The surface covered by the binder in this study was largely helical, formed from stretches that lie far apart in the sequence of the target, a thioredoxin from Bacteroidota. The binder was a 73-residue miniprotein. All structures and effects on binding described here were computed, and none was tested by experiment.

Target sequence: MKTIPASTLEQAMHYNKYRQLIEELRADGKTTGSNHSEAMLNYTDLNRTRMNRLDKTTRLTPETLEALEQLETPMTMLVLTEAWCGDAAQVIPVLNKIAEATPNLSLRLILRDEYPDIMDAFLTNGGRSIPKIIFLKGANRAVTGSWGPRPVAVQQIVMDYKTKLKTLEDEAAKKALQQTTMTETQKWYARDKTKSIQSEVIQALFQHQEALAQ

Starting binder: KMDLSGLTPEEKKYVLNDMFGAMPNRKIAEMNLEHLEKQGLPEFVAVAREAFEKAPEDELSEAFEKALDKFFS

Structure prediction before any mutation:
Amino acid sequence: MKTIPASTLEQAMHYNKYRQLIEELRADGKTTGSNHSEAMLNYTDLNRTRMNRLDKTTRLTPETLEALEQLETPMTMLVLTEAWCGDAAQVIPVLNKIAEATPNLSLRLILRDEYPDIMDAFLTNGGRSIPKIIFLKGANRAVTGSWGPRPVAVQQIVMDYKTKLKTLEDEAAKKALQQTTMTETQKWYARDKTKSIQSEVIQALFQHQEALAQ
Amino acid sequence: KMDLSGLTPEEKKYVLNDMFGAMPNRKIAEMNLEHLEKQGLPEFVAVAREAFEKAPEDELSEAFEKALDKFFS
């Protein structure tokens, strides 16, 4: 996919609208997508708390701020997300802070399950993994790159988990591995304090900028 | 049993709020406190339970965050 349709960006949400949508759905006993089970609602409530905390506590690094000063061409971060996705809740508030730091960068959010064609053009290891950032340049919405779903170190933790899970037959052992992996990823995010999200997203934002700048 | 070794107090608050901080009603709040107690945090659970007794049901998530601040100060 070389460009994103104009109608997609016209329908896409700003961060405040995305947060408002989540609040409205939860007041109605729902989350995004079609699965409104108690488990998915619980993940969404955890994510509401997580995003509120990150909105208050995220601080852009000097490296991020310096890089954003070099951004001279208008760009958009179009993000595939769902409210129940924990990694999306870790990443998106940081992207909002990044976009707020320069007039040359916009954040737009779309729901994965409402845009299957776009999601399928930006798979991770064959999966519909979210969050997924699609970087767009200029008025024609030209795709310059993508990033996601996680910082490299966290992605390795998840991949190691999936490999170990395939070797287990006992349901109690599978649940124990899942809980250990969840704790490990949350400890990693807590210790990293958004620094890897910032550095990797900034690197991806500029990765094709000079190759396409003519 | 949850292993929080090596985390600073701020990191412990972040992880615990991130994993257990959704408290939409008193039933879920009590289930989360029972789970935390089984994970090896009975002293924190006592602080959180006391805070829940004083909070309206729609403020339980905020009460949990305050209990984290108090316990891991």

Each round applied substitutions to the running best, initially the starting binder, which could not be placed reliably on the target.

Round 1 made Tyr14Phe and Phe20Leu in the binder's first helix, where neither original residue had assignable contacts. The variant underperformed the start in silico. Its placement was also uncertain, leaving no structural explanation.

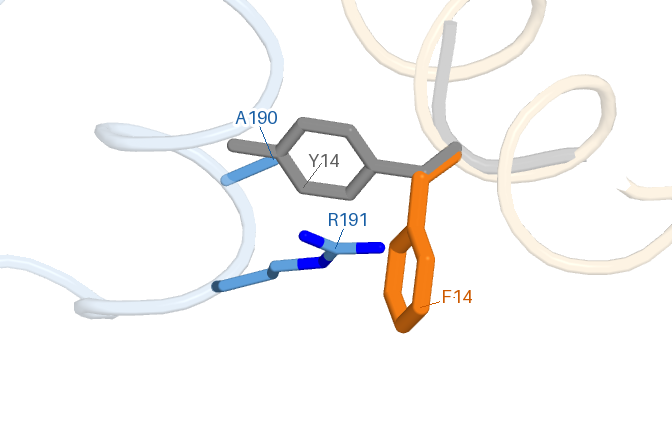
Tyr14Phe near target Ala190 and Arg191, with the old binder laid onto the new pose, the old side chain gray, the new one orange and target residues blue. Only one of the repeated predictions is pictured each time, with dashes for its possible hydrogen bonds; the text goes by what most predictions agree on, which may be fewer bonds.

Round 2 tried Met2Gln and Ser5Ala in the binder's opening loop, again with no known partners. This pair also fell behind in silico, and no dependable interface emerged.

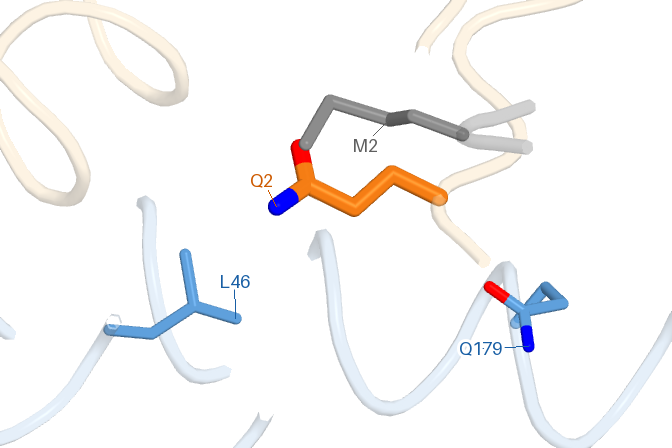
Met2Gln near target Leu46 and Gln179, with the old binder laid onto the new pose.

Round 3 combined Leu7Tyr in that loop with Glu11Arg in the first helix, both at positions without defined contacts. The start outperformed this variant in silico, and the pose stayed unresolved.

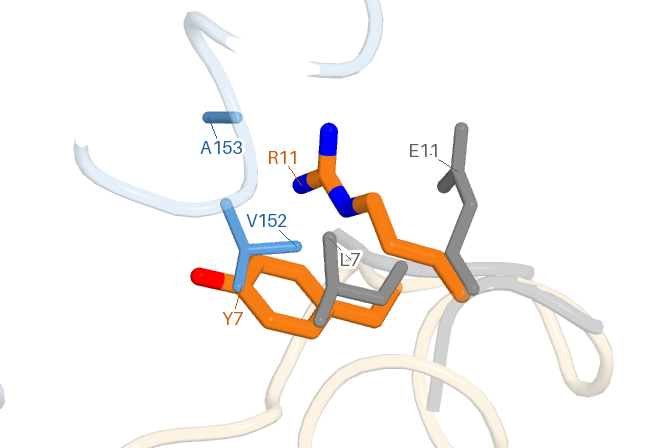
Leu7Tyr and Glu11Arg with target Val152 and Ala153, the old binder overlaid on the new pose.

Round 4 changed two first-helix neighbors with no established contacts, through Met19Phe and Phe20Ile. The computed result was worse. Exchanging these hydrophobic side chains did not settle the binder's position.

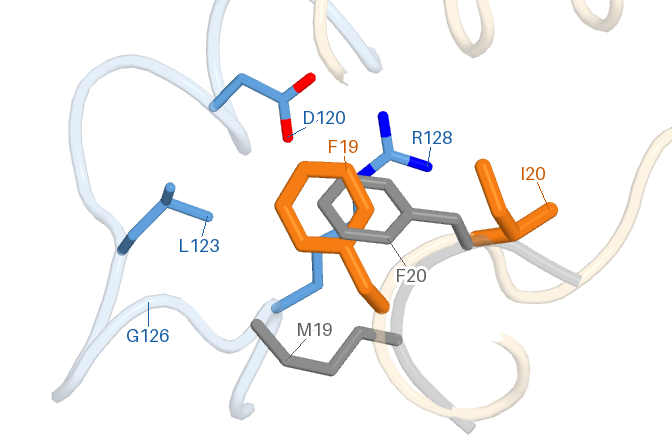
Met19Phe and Phe20Ile with target Asp120, Leu123, Gly126 and Arg128, the old binder overlaid on the new pose.

Round 5 paired Tyr14Asp in the first helix with Pro24Lys in the following loop, where partners were likewise unknown. The variant outperformed the start in silico and became the running best. It had a credible pose, with Asp14 lying against target Arg53 and forming a salt bridge to it. Lys24 sat near target Arg26, a pairing of like charges that would ordinarily repel. The salt bridge was a plausible source of the gain, but this round could not separate the two substitutions.

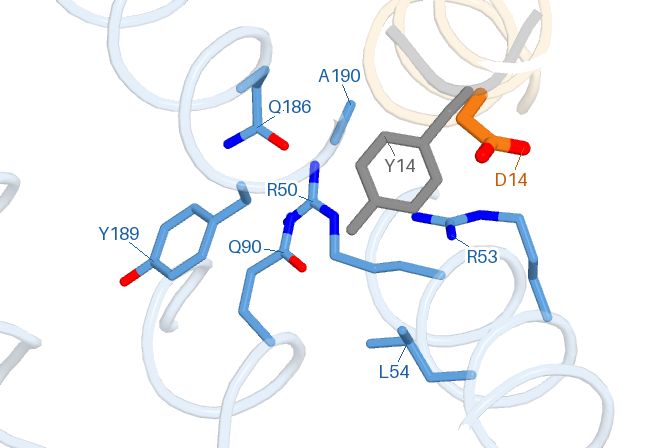
Tyr14Asp among target Arg50, Arg53, Leu54, Gln90, Gln186, Tyr189 and Ala190.

Round 6 reversed the binder's charge beside target Arg26 with Lys24Glu. The variant underperformed badly in silico and lost its defined pose. Simple electrostatics would have favored glutamate here, so the contacts did not explain the result.

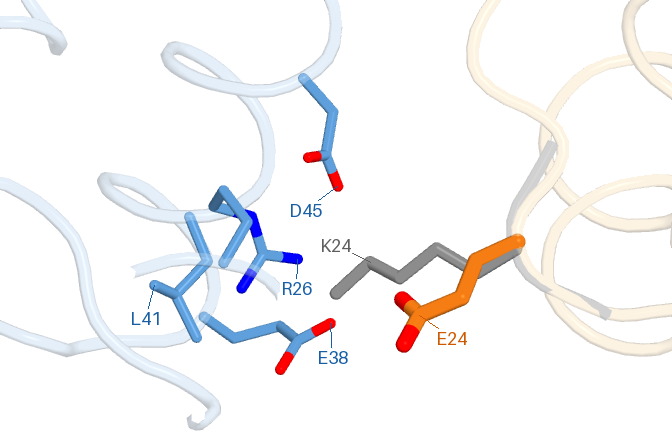
Lys24Glu laid onto the earlier pose, near target Arg26, Glu38, Leu41 and Asp45.

Round 7 introduced Glu11Gln, replacing a residue that rested on target Ala190 and Arg191 and formed a salt bridge with Lys193. In silico, it fell far short of the running best, and its placement became unreliable. Glutamine keeps roughly the shape of glutamate without the charge, which suggested that the charge mattered.

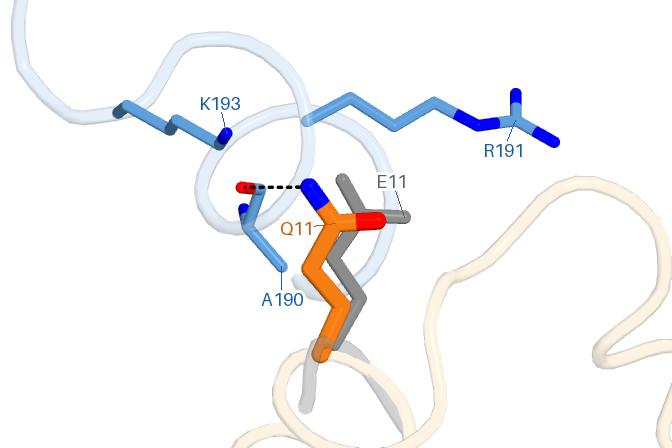
Glu11Gln beside target Ala190, Arg191 and Lys193.

Round 8 made Val15Gln and Met19Asn, one helical turn apart. Val15 had touched target Gln186 and Lys187, while Met19 had met Met182, Thr183 and Gln186. The pair underperformed by a wide margin in silico, with no trustworthy pose. Polar amides are costly to bury and may have disrupted a nonpolar strip on the helix, though neither could be blamed individually.

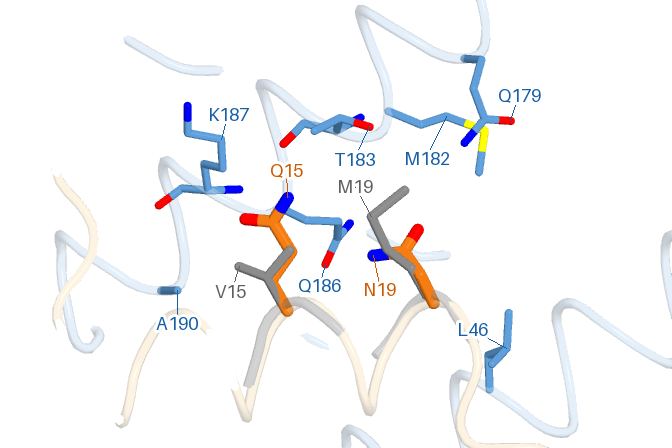
Val15Gln and Met19Asn laid onto the earlier pose, with target residues including Met182, Thr183, Gln186 and Lys187.

Round 9 brought Leu7Ala together with Val15Asp. Leu7 had leaned on target Lys187 and Arg191, and Val15 on Gln186 and Lys187. The running best far outperformed this variant in silico. The interface was no longer defined, perhaps because alanine removed packing, because aspartate put a charge into a close contact, or both.

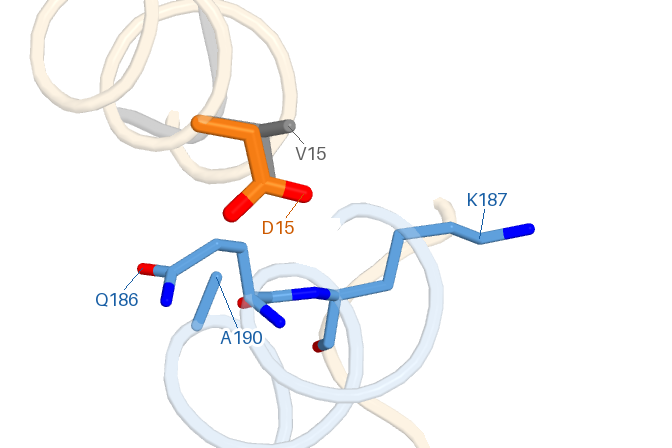
Val15Asp laid onto the earlier pose, beside target Gln186, Lys187 and Ala190.

Round 10 replaced the binder's lysine near target Arg26 through Lys24Leu. Performance dropped steeply in silico, and the pose became uncertain. Lysine had now done better than both an acidic and a hydrophobic replacement, for reasons its contacts did not reveal.

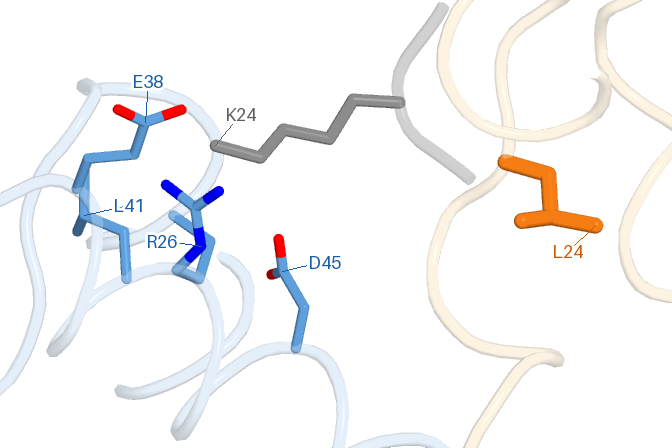
Lys24Leu near target Arg26, Glu38, Leu41 and Asp45.

Round 11 combined Ala22Leu, at a loop residue nestled against target Asp45 and Leu46, with Lys70Asp, at a fourth-helix residue lacking any consistent target contact. The variant strongly underperformed in silico and could not be positioned with confidence. Leucine may have been too bulky, although the charge reversal could also have affected the binder.

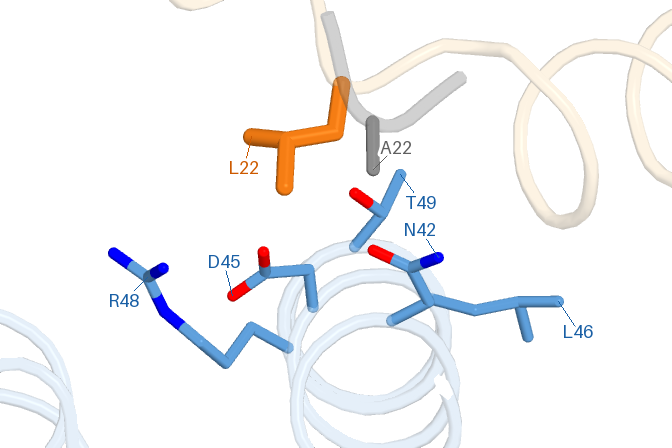
Ala22Leu among target Asn42, Asp45, Leu46, Arg48 and Thr49.

Round 12 made Val15Tyr, at the binder position facing target Gln186 and Lys187. It greatly outperformed the running best in silico and was carried forward. Tyr15 kept both partners, and its ring probably offered their long side chains a broader surface. Elsewhere, binder Glu11 gained packing against target Lys193, and binder Asp18 gained packing against Arg53 and a hydrogen bond to Gln90. Asp18 also lost its salt bridge to target Arg50, and Met19 its contact with target Thr183. The benefit may therefore have involved a resettling of the whole helix.

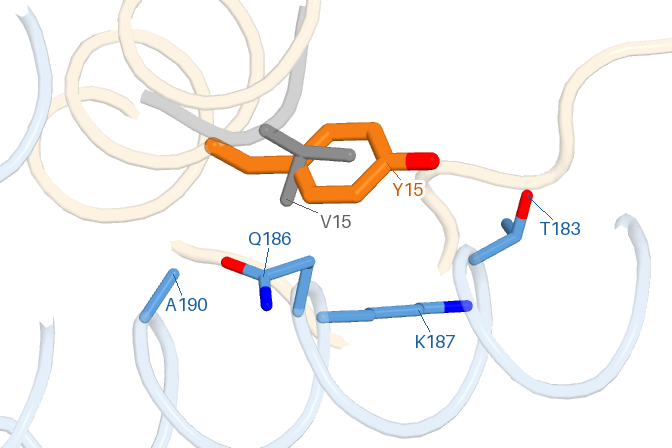
Val15Tyr beside target Thr183, Gln186, Lys187 and Ala190.

Round 13 restored a starting residue with Asp14Tyr, replacing the aspartate paired with target Arg53. The reversion fared much worse in silico and left no reliable pose. Because it changed position 14 alone, it supported the inference that this salt bridge helped anchor the binder.

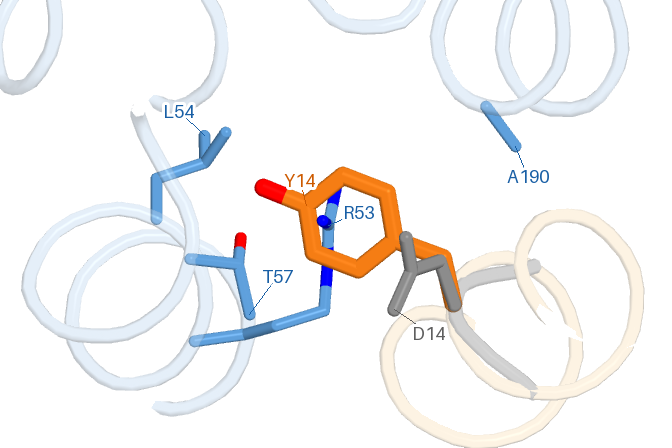
Asp14Tyr laid onto the earlier pose, near target Arg53, Leu54, Thr57 and Ala190.

Round 14 used Phe20Tyr to add a hydroxyl to a ring that only grazed target Leu46. The variant outperformed the running best in silico and took its place. Tyr20 made the same marginal contact, so the interface offered no clear reason for the gain.

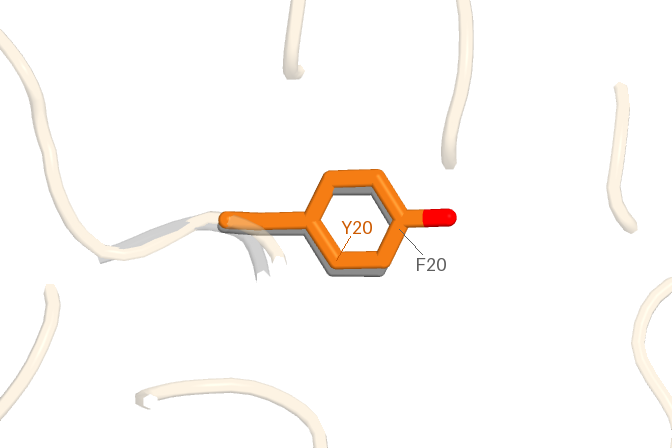
Phe20Tyr, with no target residue close enough to be drawn.

Round 15 tried Glu11Tyr, where the glutamate lay against target Arg191 and Lys193 and formed a salt bridge to the latter. The substitution underperformed heavily in silico. Tyr11 touched target Ala190, Arg191 and Lys193, and binder Glu10 took up a salt bridge with Lys193, while binder Asp18 lost its packing on Arg53. Apparently neither the ring nor the neighboring acid could stand in for a negative charge at position 11.

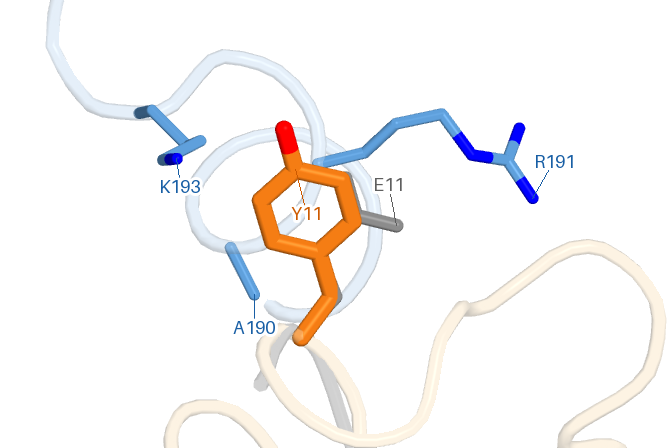
Glu11Tyr beside target Ala190, Arg191 and Lys193.

Round 16 made Met19Tyr, at a residue fitted against target Met182 and Gln186. The variant trailed far behind in silico, without a dependable pose. A rigid ring may have been unable to occupy the space that flexible methionine filled.

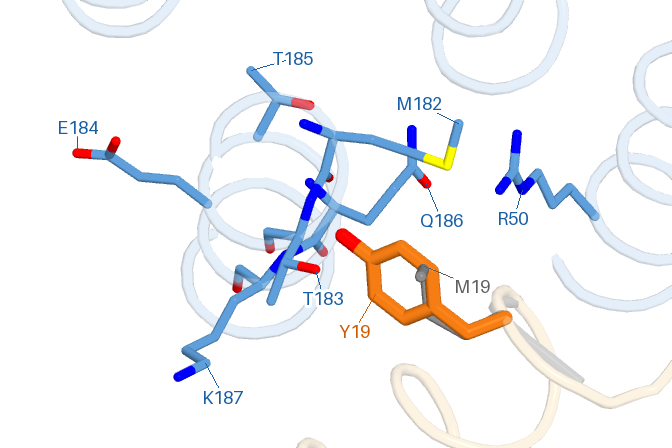
Met19Tyr laid onto the earlier pose, near target Arg50 and Met182 through Lys187.

The best design overall came from round 14 and carried Tyr14Asp, Val15Tyr, Phe20Tyr and Pro24Lys. It far outperformed the start in silico, and its interface was predicted with confidence.

Final binder: KMDLSGLTPEEKKDYLNDMYGAMKNRKIAEMNLEHLEKQGLPEFVAVAREAFEKAPEDELSEAFEKALDKFFS

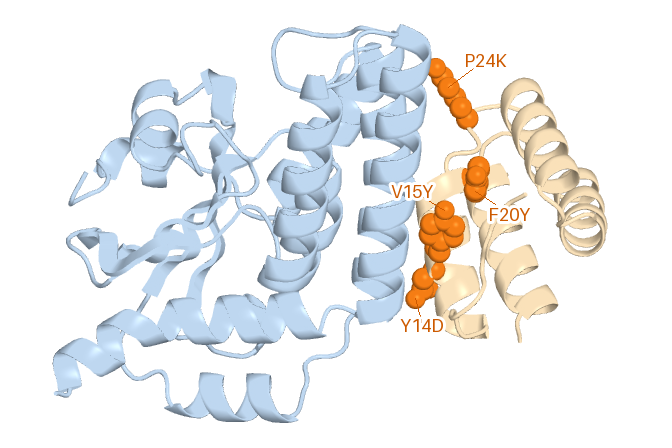
The final complex, with the target pale blue, the binder pale orange and side chains that differ from the start as orange spheres.

Taken together, the predictions favored a helix presenting acidic side chains to this target's basic ones: Glu11 to Lys193, and Asp14 and Asp18 to Arg53. Alongside them, they favored packing by an aromatic Tyr15 against target Thr183, Gln186 and Lys187, and by a flexible, nonpolar Met19 against target Met182 and Gln186. A hydrophobic Leu7 and a small Ala22 also appeared suitable, though both were changed only in pairs. Binder Tyr20 and Lys24 were preferred without a clear structural reason.

Several modeled contacts were never probed by substitution. These included those of Asp18, backbone hydrogen bonds linking binder Asp3 to target Lys187 and binder Gly6 to target Arg191, and a salt bridge from binder Glu65 to target Lys56.

The predictions argued against removing the acids at binder positions 11 and 14, putting tyrosine at 19, or exchanging Lys24 for glutamate or leucine. More tentatively, they disfavored glutamine or aspartate at 15 and asparagine at 19, where even this highly charged target seemed to call for a nonpolar surface to rest against.